Side-chain swaps in a nanobody against a DUF4176 protein

The starting design was a 124-residue nanobody that sat with all three of its CDR loops against the strands and loops of its target, a DUF4176 domain-containing protein from Lactobacillaceae. All structures and binding outcomes described here were computed, not measured.

Target: MKKMEFLPLGSIVILHGTVKKLMIIQRAVQVEQNQEKKYFDYGAALYPEGLVENRVAYFNQPDIAKVIDVGYKDDDDNLMQEQINDVLVKLDDSGNPDPFAEVREDEEDGIKGE

Starting design: QVQLQQSGGGLVQAGGSLRLSCAASGRTSNINTVGWFRQAPGKEREFVGGILWFDDSTTYADSVRGRFTISRDDAKATVYLQMNSLKPEDTAVYYCATSFFAKIDPDASDYDIWGQGTQVTVSS

Computed backbone of the complex, before any changes:
């Protein structure tokens, strides 16, 4: 099983094909659309605007064109990344994963379709 | 949930112009990308262009670049496809579609909410 290494929360990135900076505020998030759950490595808000009207841009590791600044990271982040990877292993092991098997607390409530 | 209502379209002579509209309602904060697609009779659906909601970045298929322009009106939660210098080859049913994905993806399978389609017919 492959471990994911995530950018820290607060990291500033630019995506391929875009011009504005995004600040990562969510990692390993599931969102619901049309009663289907979709997984994204990251959710981000516009920098420097922040989270306005619950608008979160979702993307994955390969979509990042440039990392402008790496966010704060400490032992709390290391532990959180371990917990995220534990959840991802369980999703992987279930085959067609249960969207709610385990979800990290970093996710925005307003991003779920409810 | 998001719902898309398309309008515009119709019959136009070659060299003419049309503007298509795609009005979103519901939880419009769930929209990060709007794509335009078209499907001519007997052909596969093809990407026309798209716009990223966050920064208004646009991308166009080579066949329409320079002739078509995508824009949006935040107050109306509406995206427009302005089509100029129309050719008979542009005859198709045009669809708008939305995605959470902050990427203008030419692959139609990455879009989940679709408008109902509108016919554009360009006569020679």
């Amino acid at each position: 099983m492959k471990k994911m290494e995530f950018l820290p929360l607060g990291s500033i990135v630019i995506l391929h094909g875009t011009v504005k900076k995004l600040m990562i505020i969510q990692r390993a998030v599931q969102v619901e659309q049309n009663q289907e759950k979709k997984y994204f490595d990251y959710g981000a808000a516009l920098y420097p605007e922040g989270l306005v009207e619950n608008r979160v841009a979702y993307f994955n590791q390969p979509d990042i064109a440039k990392v402008i600044d790496v966010g704060y990271k400490d032992d709390d982040d290391n532990l959180m990344q371990e917990q995220i990877n534990d959840v991802l292993v369980k999703l992987d092991d279930s085959g067609n994963p249960d969207p709610f098997a385990e979800v990290r607390e970093d996710e925005e409530d307003g991003i779920k379709g409810e | 949930q998001v719902q898309l209502q398309q309008s515009g379209g119709g019959l136009v002579q070659a060299g003419g112009s049309l503007r298509l509209s795609c009005a979103a309602s519901g939880r419009t904060s769930n929209i990060n990308t709007v794509g335009w697609f078209r499907q001519a009779p007997g052909k596969e659906r093809e990407f026309v262009g798209g716009i990223l909601w966050f920064d208004d970045s646009t991308t166009y298929a080579d066949s329409v670049r320079g002739r078509f322009t995508i824009s949006r009106d935040d107050a109306k939660a509406t995206v427009y496809l302005q089509m100029n210098s129309l050719k008979p080859e542009d005859t198709a049913v045009y669809y708008c579609a939305t995605s959470f994905f902050a990427k203008i993806d030419p692959d139609a399978s990455d879009y989940d909410i679709w408008g109902q389609g509108t016919q554009v017919t360009v006569s020679s």

Numbering runs sequentially along each chain, not by an antibody scheme, and residues are the nanobody's unless marked as the target's. In CDR1, the backbones of Thr28 and Ile31 hydrogen-bonded to target Arg55. In CDR2, Phe54 lay against target Leu46 and nearby residues. In CDR3, Phe100 and Phe101 shared target Phe40, Ala102 paired backbones with target Tyr58, and Lys103 and Asp112 formed salt bridges with target Asp63 and Lys38, respectively. Each round began from the best sequence so far, called the working design.

Round 1 swapped Asn32 to Lys, which underperformed badly in silico and was dropped. Asn32 had hydrogen-bonded to the backbone of target Val56, whereas the lysine variant could not be placed reliably. A long, positive side chain probably could not replace the short amide, especially near target Arg55.

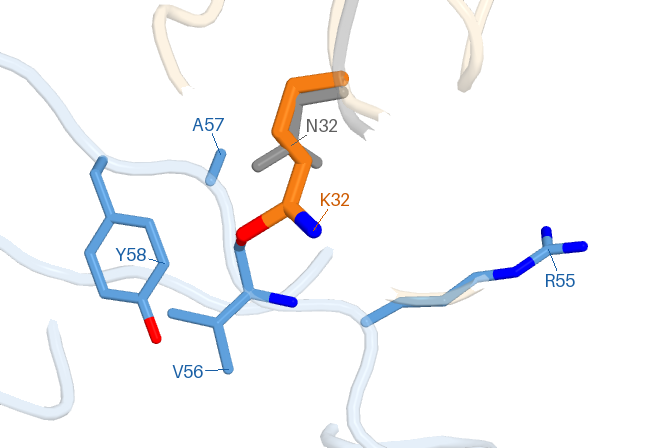
Asn32 to Lys beside target Arg55, Val56, Ala57 and Tyr58, with the old side chain gray, the new one orange and the target's residues blue. Throughout, dashed lines are the polar contacts of just the one model drawn; the discussion ignores those that don't recur across predictions.

Round 2 combined Ile31 to Leu with Phe100 to Gln, and the pair was computed to be favorable, giving a new working design. Leu31 kept the backbone bond to target Arg55. Phe100 had spread across target Val31, Glu32, Gln33, Phe40 and Tyr58, while Gln100 rested only on that tyrosine. Glutamine may have suited this partly polar patch, but this round could not separate the two swaps.

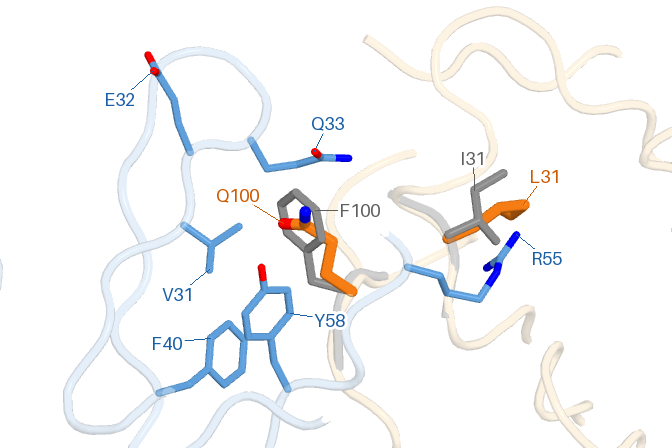
Ile31 to Leu and Phe100 to Gln, with target Gln33, Phe40, Arg55 and Tyr58.

Round 3 paired Asn32 to Asp with Ile113 to Trp, and the result, expected to be a weaker binder, was set aside. Trp113 reached target Asn34 as well as Gln33, but Asp32 lost the bond to target Val56. Aspartate lacks asparagine's hydrogen-bond donor, a plausible cause, although the tryptophan may also have contributed.

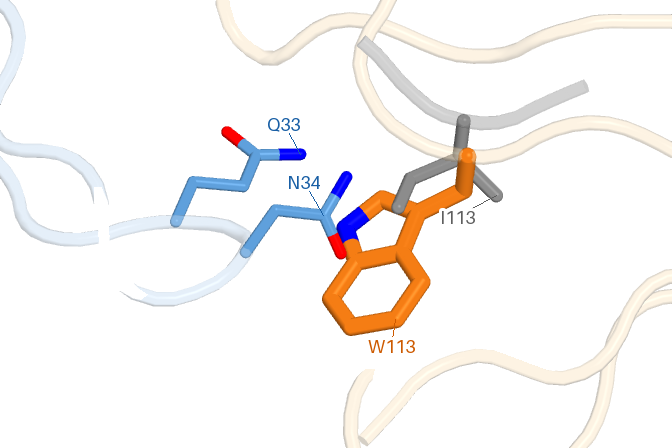
Ile113 to Trp, with target Gln33 and Asn34.

In round 4, Leu52 to Asp made the nanobody far less likely to bind, by the model, and leucine stayed. It had rested against target Thr18, which aspartate only grazed. The swap probably traded useful nonpolar contact for a poorly accommodated charge.

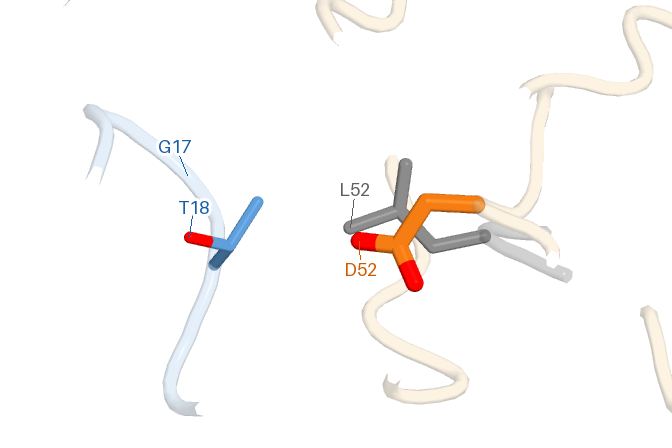
Leu52 to Asp, with target Gly17 and Thr18.

Round 5 tried Asn32 to Leu with Gln100 to Phe, a pair computed to be strongly unfavorable and not kept. Phe100 recovered most of its original contacts, but Leu32 had no polar group to offer target Val56, and the bond from Thr28 to target Arg55 disappeared. Broader packing in CDR3 did not guarantee a better design.

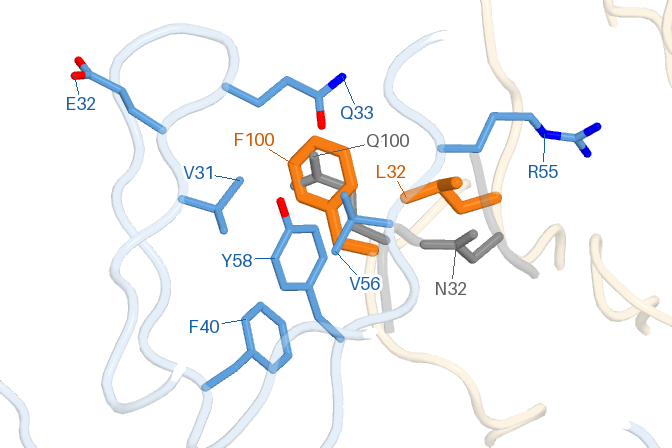
Asn32 to Leu and Gln100 to Phe, with target Gln33, Phe40, Val56 and Tyr58.

Round 6 swapped Phe101 to Ala, which outperformed the working design in silico and was carried forward. The ring had touched target Phe40, Phe59 and Asp63, and alanine kept only the first. Gln100 shifted from target Tyr58 to target Phe40, and the Val2 backbone gained a hydrogen bond to target Asn34. Removing bulk may have let the loop settle more comfortably.

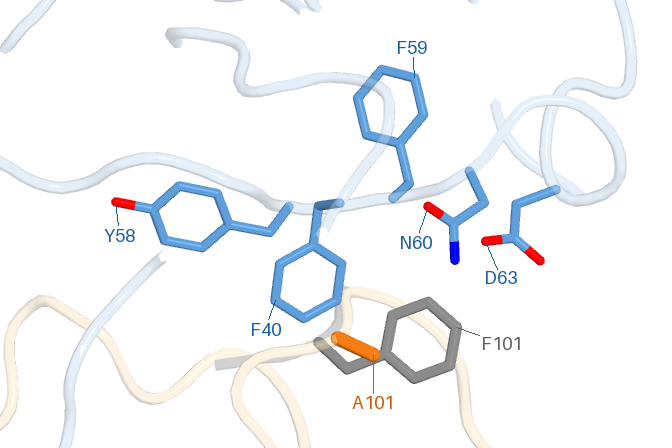
Phe101 to Ala, with target Phe40, Phe59 and Asp63.

Round 7 changed Ala101 to Thr, giving what was expected to be a much weaker binder, so alanine remained. Both residues touched target Phe40, so the local contacts did not explain the drop. CDR2 lost contacts with target Thr18 and Lys20, perhaps because a side chain branching close to the backbone shifted the whole fit.

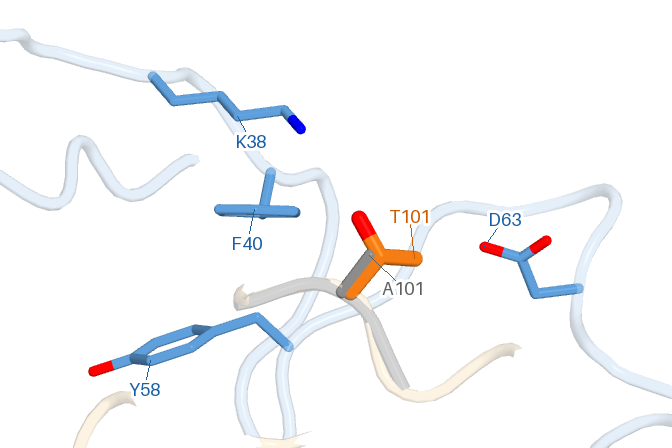
Ala101 to Thr, with target Lys38, Phe40, Tyr58 and Asp63.

Round 8 returned Leu31 to Ile, which the model made more likely to bind, and this became the working design. By then Leu31 only brushed target Gln33. Isoleucine restored the backbone bond to target Arg55, while Ala102 regained target Ala57 and Lys103 its salt bridge to target Asp63. In hindsight, this suggested that Gln100 had driven the gain in round 2.

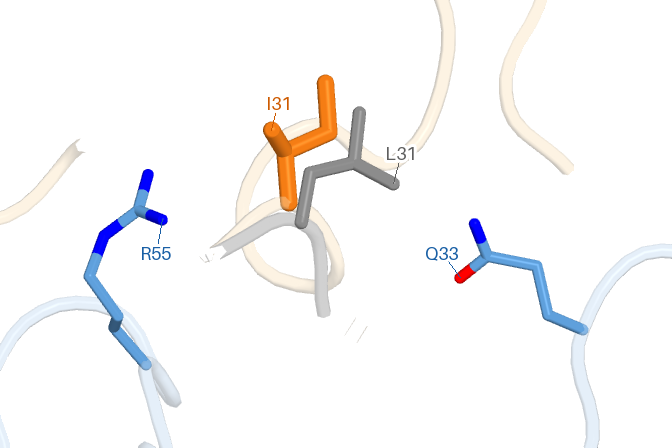
Leu31 to Ile, with target Gln33 and Arg55.

In round 9, Gln100 to His performed about equally in silico, and glutamine was retained. Gln100 now lay against target Val31, Gln33 and Phe40 and hydrogen-bonded to target Gln33. Histidine did the same and added target Tyr58, so either polar side chain seemed able to fill the role.

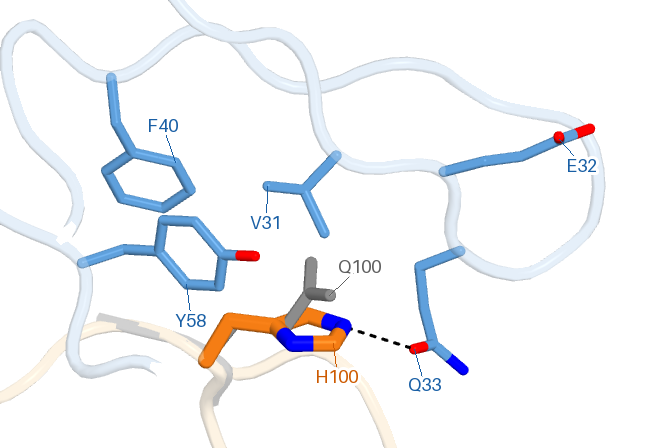
Gln100 to His, with target Val31, Gln33, Phe40 and Tyr58.

Round 10 swapped Asp55 to Thr, which was computed to be unfavorable and was discarded. Threonine still touched target Lys20 but lost the hydrogen bond to target Thr18. Removing a negative charge beside that lysine may have added to the cost.

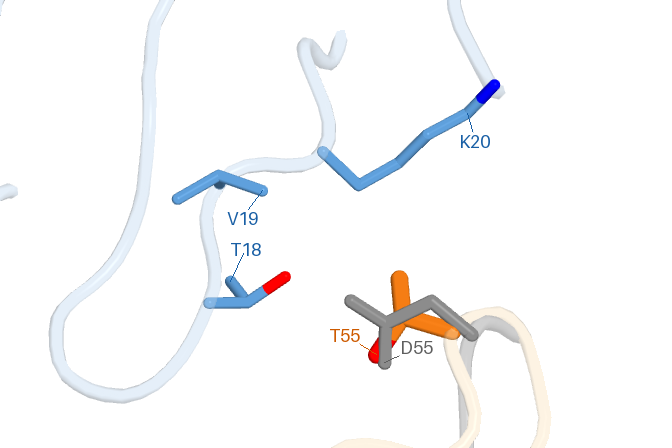
Asp55 to Thr, with target Thr18, Val19 and Lys20.

Round 11 brought Ile31 to Val together with Gln100 to Phe, and the variant underperformed by a wide margin in silico, so neither was kept. The new valine preserved the backbone bond to target Arg55. Phe100 covered more of the target but could not hydrogen-bond to target Gln33. That loss may have mattered, though the valine could not be ruled out.

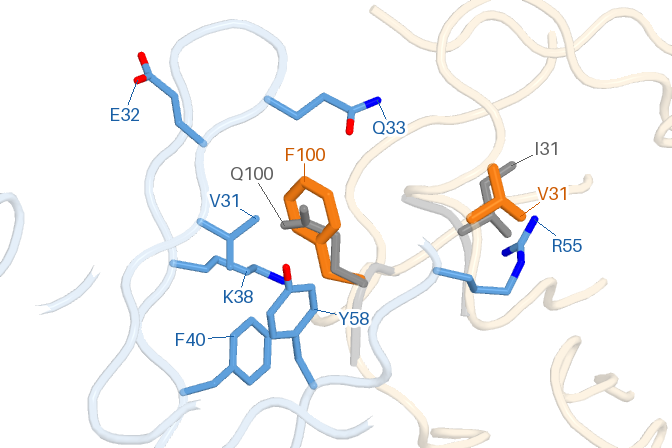
Ile31 to Val and Gln100 to Phe, with target Gln33, Lys38, Phe40 and Arg55.

In round 12, Phe54 to Tyr left the nanobody about as likely to bind, by the model, and was not adopted. Both rings lay on target Lys20 and Leu46, with tyrosine exchanging target Thr18 for target Leu22. The added hydroxyl appeared to be tolerated without benefit.

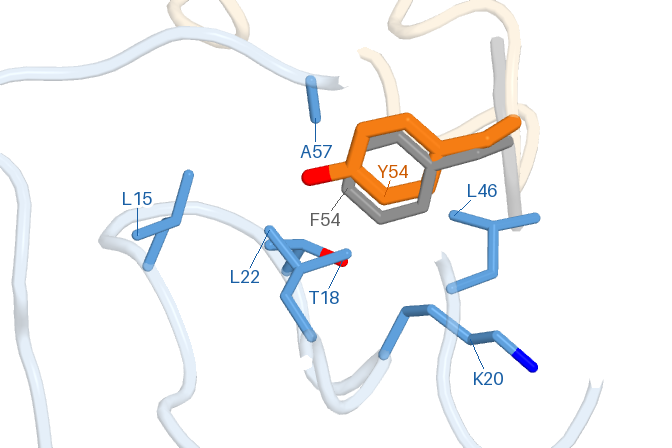
Phe54 to Tyr, with target Thr18, Lys20, Leu22 and Leu46.

Round 13 combined Ser29 to Thr with Asp55 to Thr, and the expected result was a weaker binder, leaving the working design unchanged. Either residue at position 29 merely skimmed target Glu53, Asn54 and Arg55. Thr55 again lacked the bond to target Thr18, and round 10 suggested that this swap alone could account for the decline.

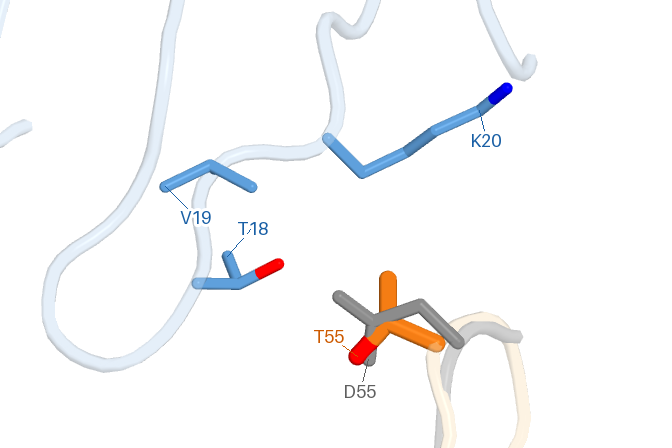
Asp55 to Thr, shown with target Thr18, Val19 and Lys20.

Round 14 swapped Ser99 to Val, which was computed to be highly unfavorable and was dropped. Neither residue made more than glancing contact with target Lys38, leaving no direct explanation. Contacts with target Thr18, Lys20 and Asn34 were lost elsewhere, so valine may have altered how the loops sat.

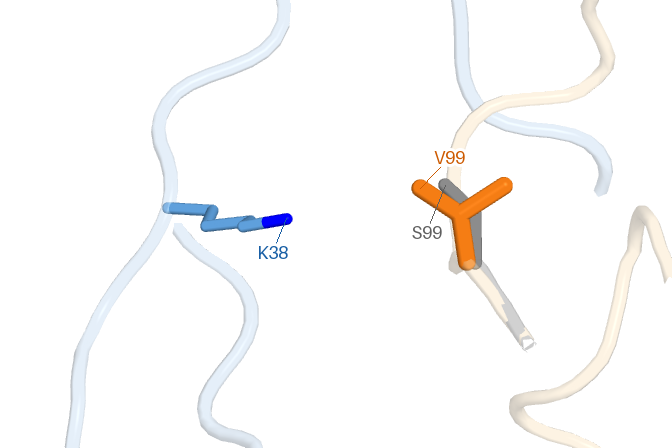
Ser99 to Val, with target Lys38.

In round 15, Ser57 to Asn underperformed in silico, and serine stayed. Serine had hardly reached the target, whereas asparagine touched target Gly17 and hydrogen-bonded to its backbone. CDR1 gained bonds too, but Gln1 and Val2 let go of target Asn34, and Asp55 of target Lys20. The new contacts may have come at the expense of the overall fit.

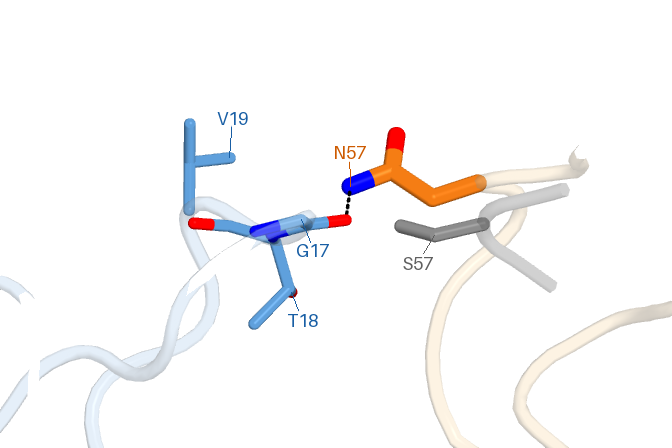
Ser57 to Asn, with target Gly17, Thr18 and Val19.

Round 16 changed Phe54 to Ile, which was less likely to bind, by the model, and was rejected. The ring had spanned target Thr18, Lys20 and Leu46, but isoleucine reached only the leucine. Together with the tyrosine result, this suggested a need for a broad aromatic face beyond simple hydrophobicity.

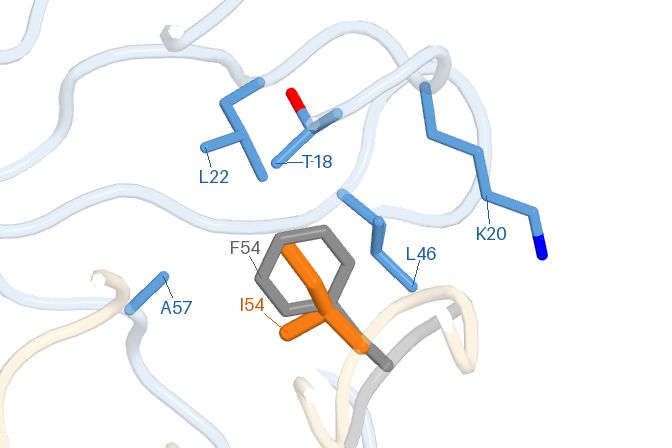
Phe54 to Ile, with target Thr18, Lys20 and Leu46.

Round 17 swapped Asp112 to Glu, which was computed to be roughly neutral and was not carried forward. Glutamate kept the salt bridge to target Lys38 and avoided the like charge of target Glu36, but no longer packed against the lysine. These effects may have cancelled.

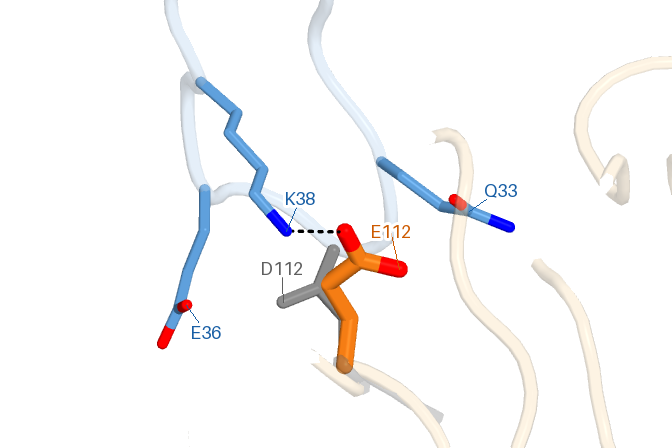
Asp112 to Glu, with target Gln33, Glu36 and Lys38.

In round 18, Asp112 to Tyr roughly matched the working design in silico, so aspartate remained. Tyrosine replaced the salt bridge with a hydrogen bond to target Lys38 and lay against both that lysine and target Gln33. A negative charge therefore seemed dispensable here.

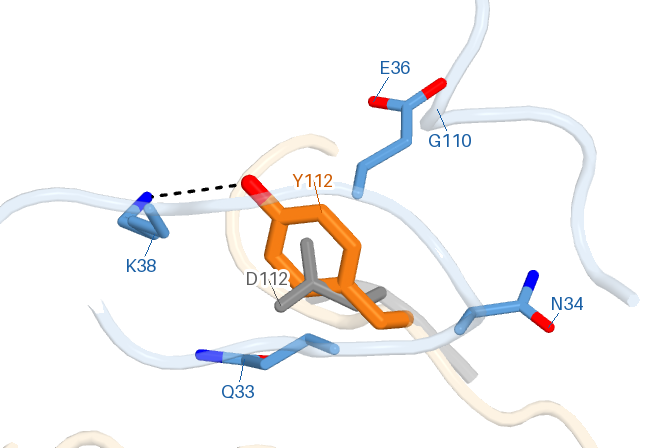
Asp112 to Tyr, with target Gln33, Glu36 and Lys38.

The best design overall was the one from round 8, which differed from the start only by Phe100 to Gln and Phe101 to Ala. It was expected to be a much stronger binder than the starting design, and its interface was predicted with confidence.

Final design: QVQLQQSGGGLVQAGGSLRLSCAASGRTSNINTVGWFRQAPGKEREFVGGILWFDDSTTYADSVRGRFTISRDDAKATVYLQMNSLKPEDTAVYYCATSQAAKIDPDASDYDIWGQGTQVTVSS

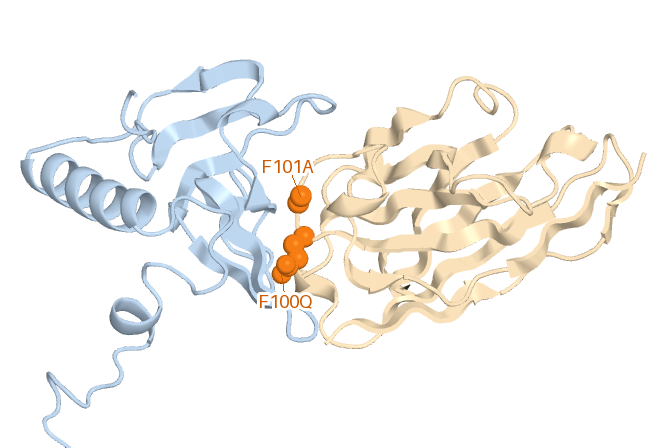
The whole final complex, with the target pale blue, the nanobody pale orange and the changed side chains, Gln100 and Ala101, as orange spheres.

Against this target, the predictions favored a CDR3 with polar glutamine or histidine at position 100, bonding to target Gln33, and a small alanine at 101 against target Phe40. Beside them, Ala102 paired with the backbone of target Tyr58 and Lys103 met target Asp63, while position 112 could engage target Lys38 through aspartate, glutamate or tyrosine. In CDR1, they favored isoleucine over leucine at 31, beside target Arg55, and asparagine at 32 for the backbone of target Val56. In CDR2, they favored nonpolar Leu52 on target Thr18, an aromatic ring at 54 across target Lys20 and Leu46, and Asp55 bonding to target Thr18.

The predictions argued against lysine at 32, aspartate at 52, isoleucine at 54, threonine at 55, phenylalanine or threonine at 101, and probably phenylalanine at 100. They also preferred the small serines at 57 and 99 to the larger residues tried. Added contact at a single position was a poor guide to predicted binding unless the rest of the interface was considered with it.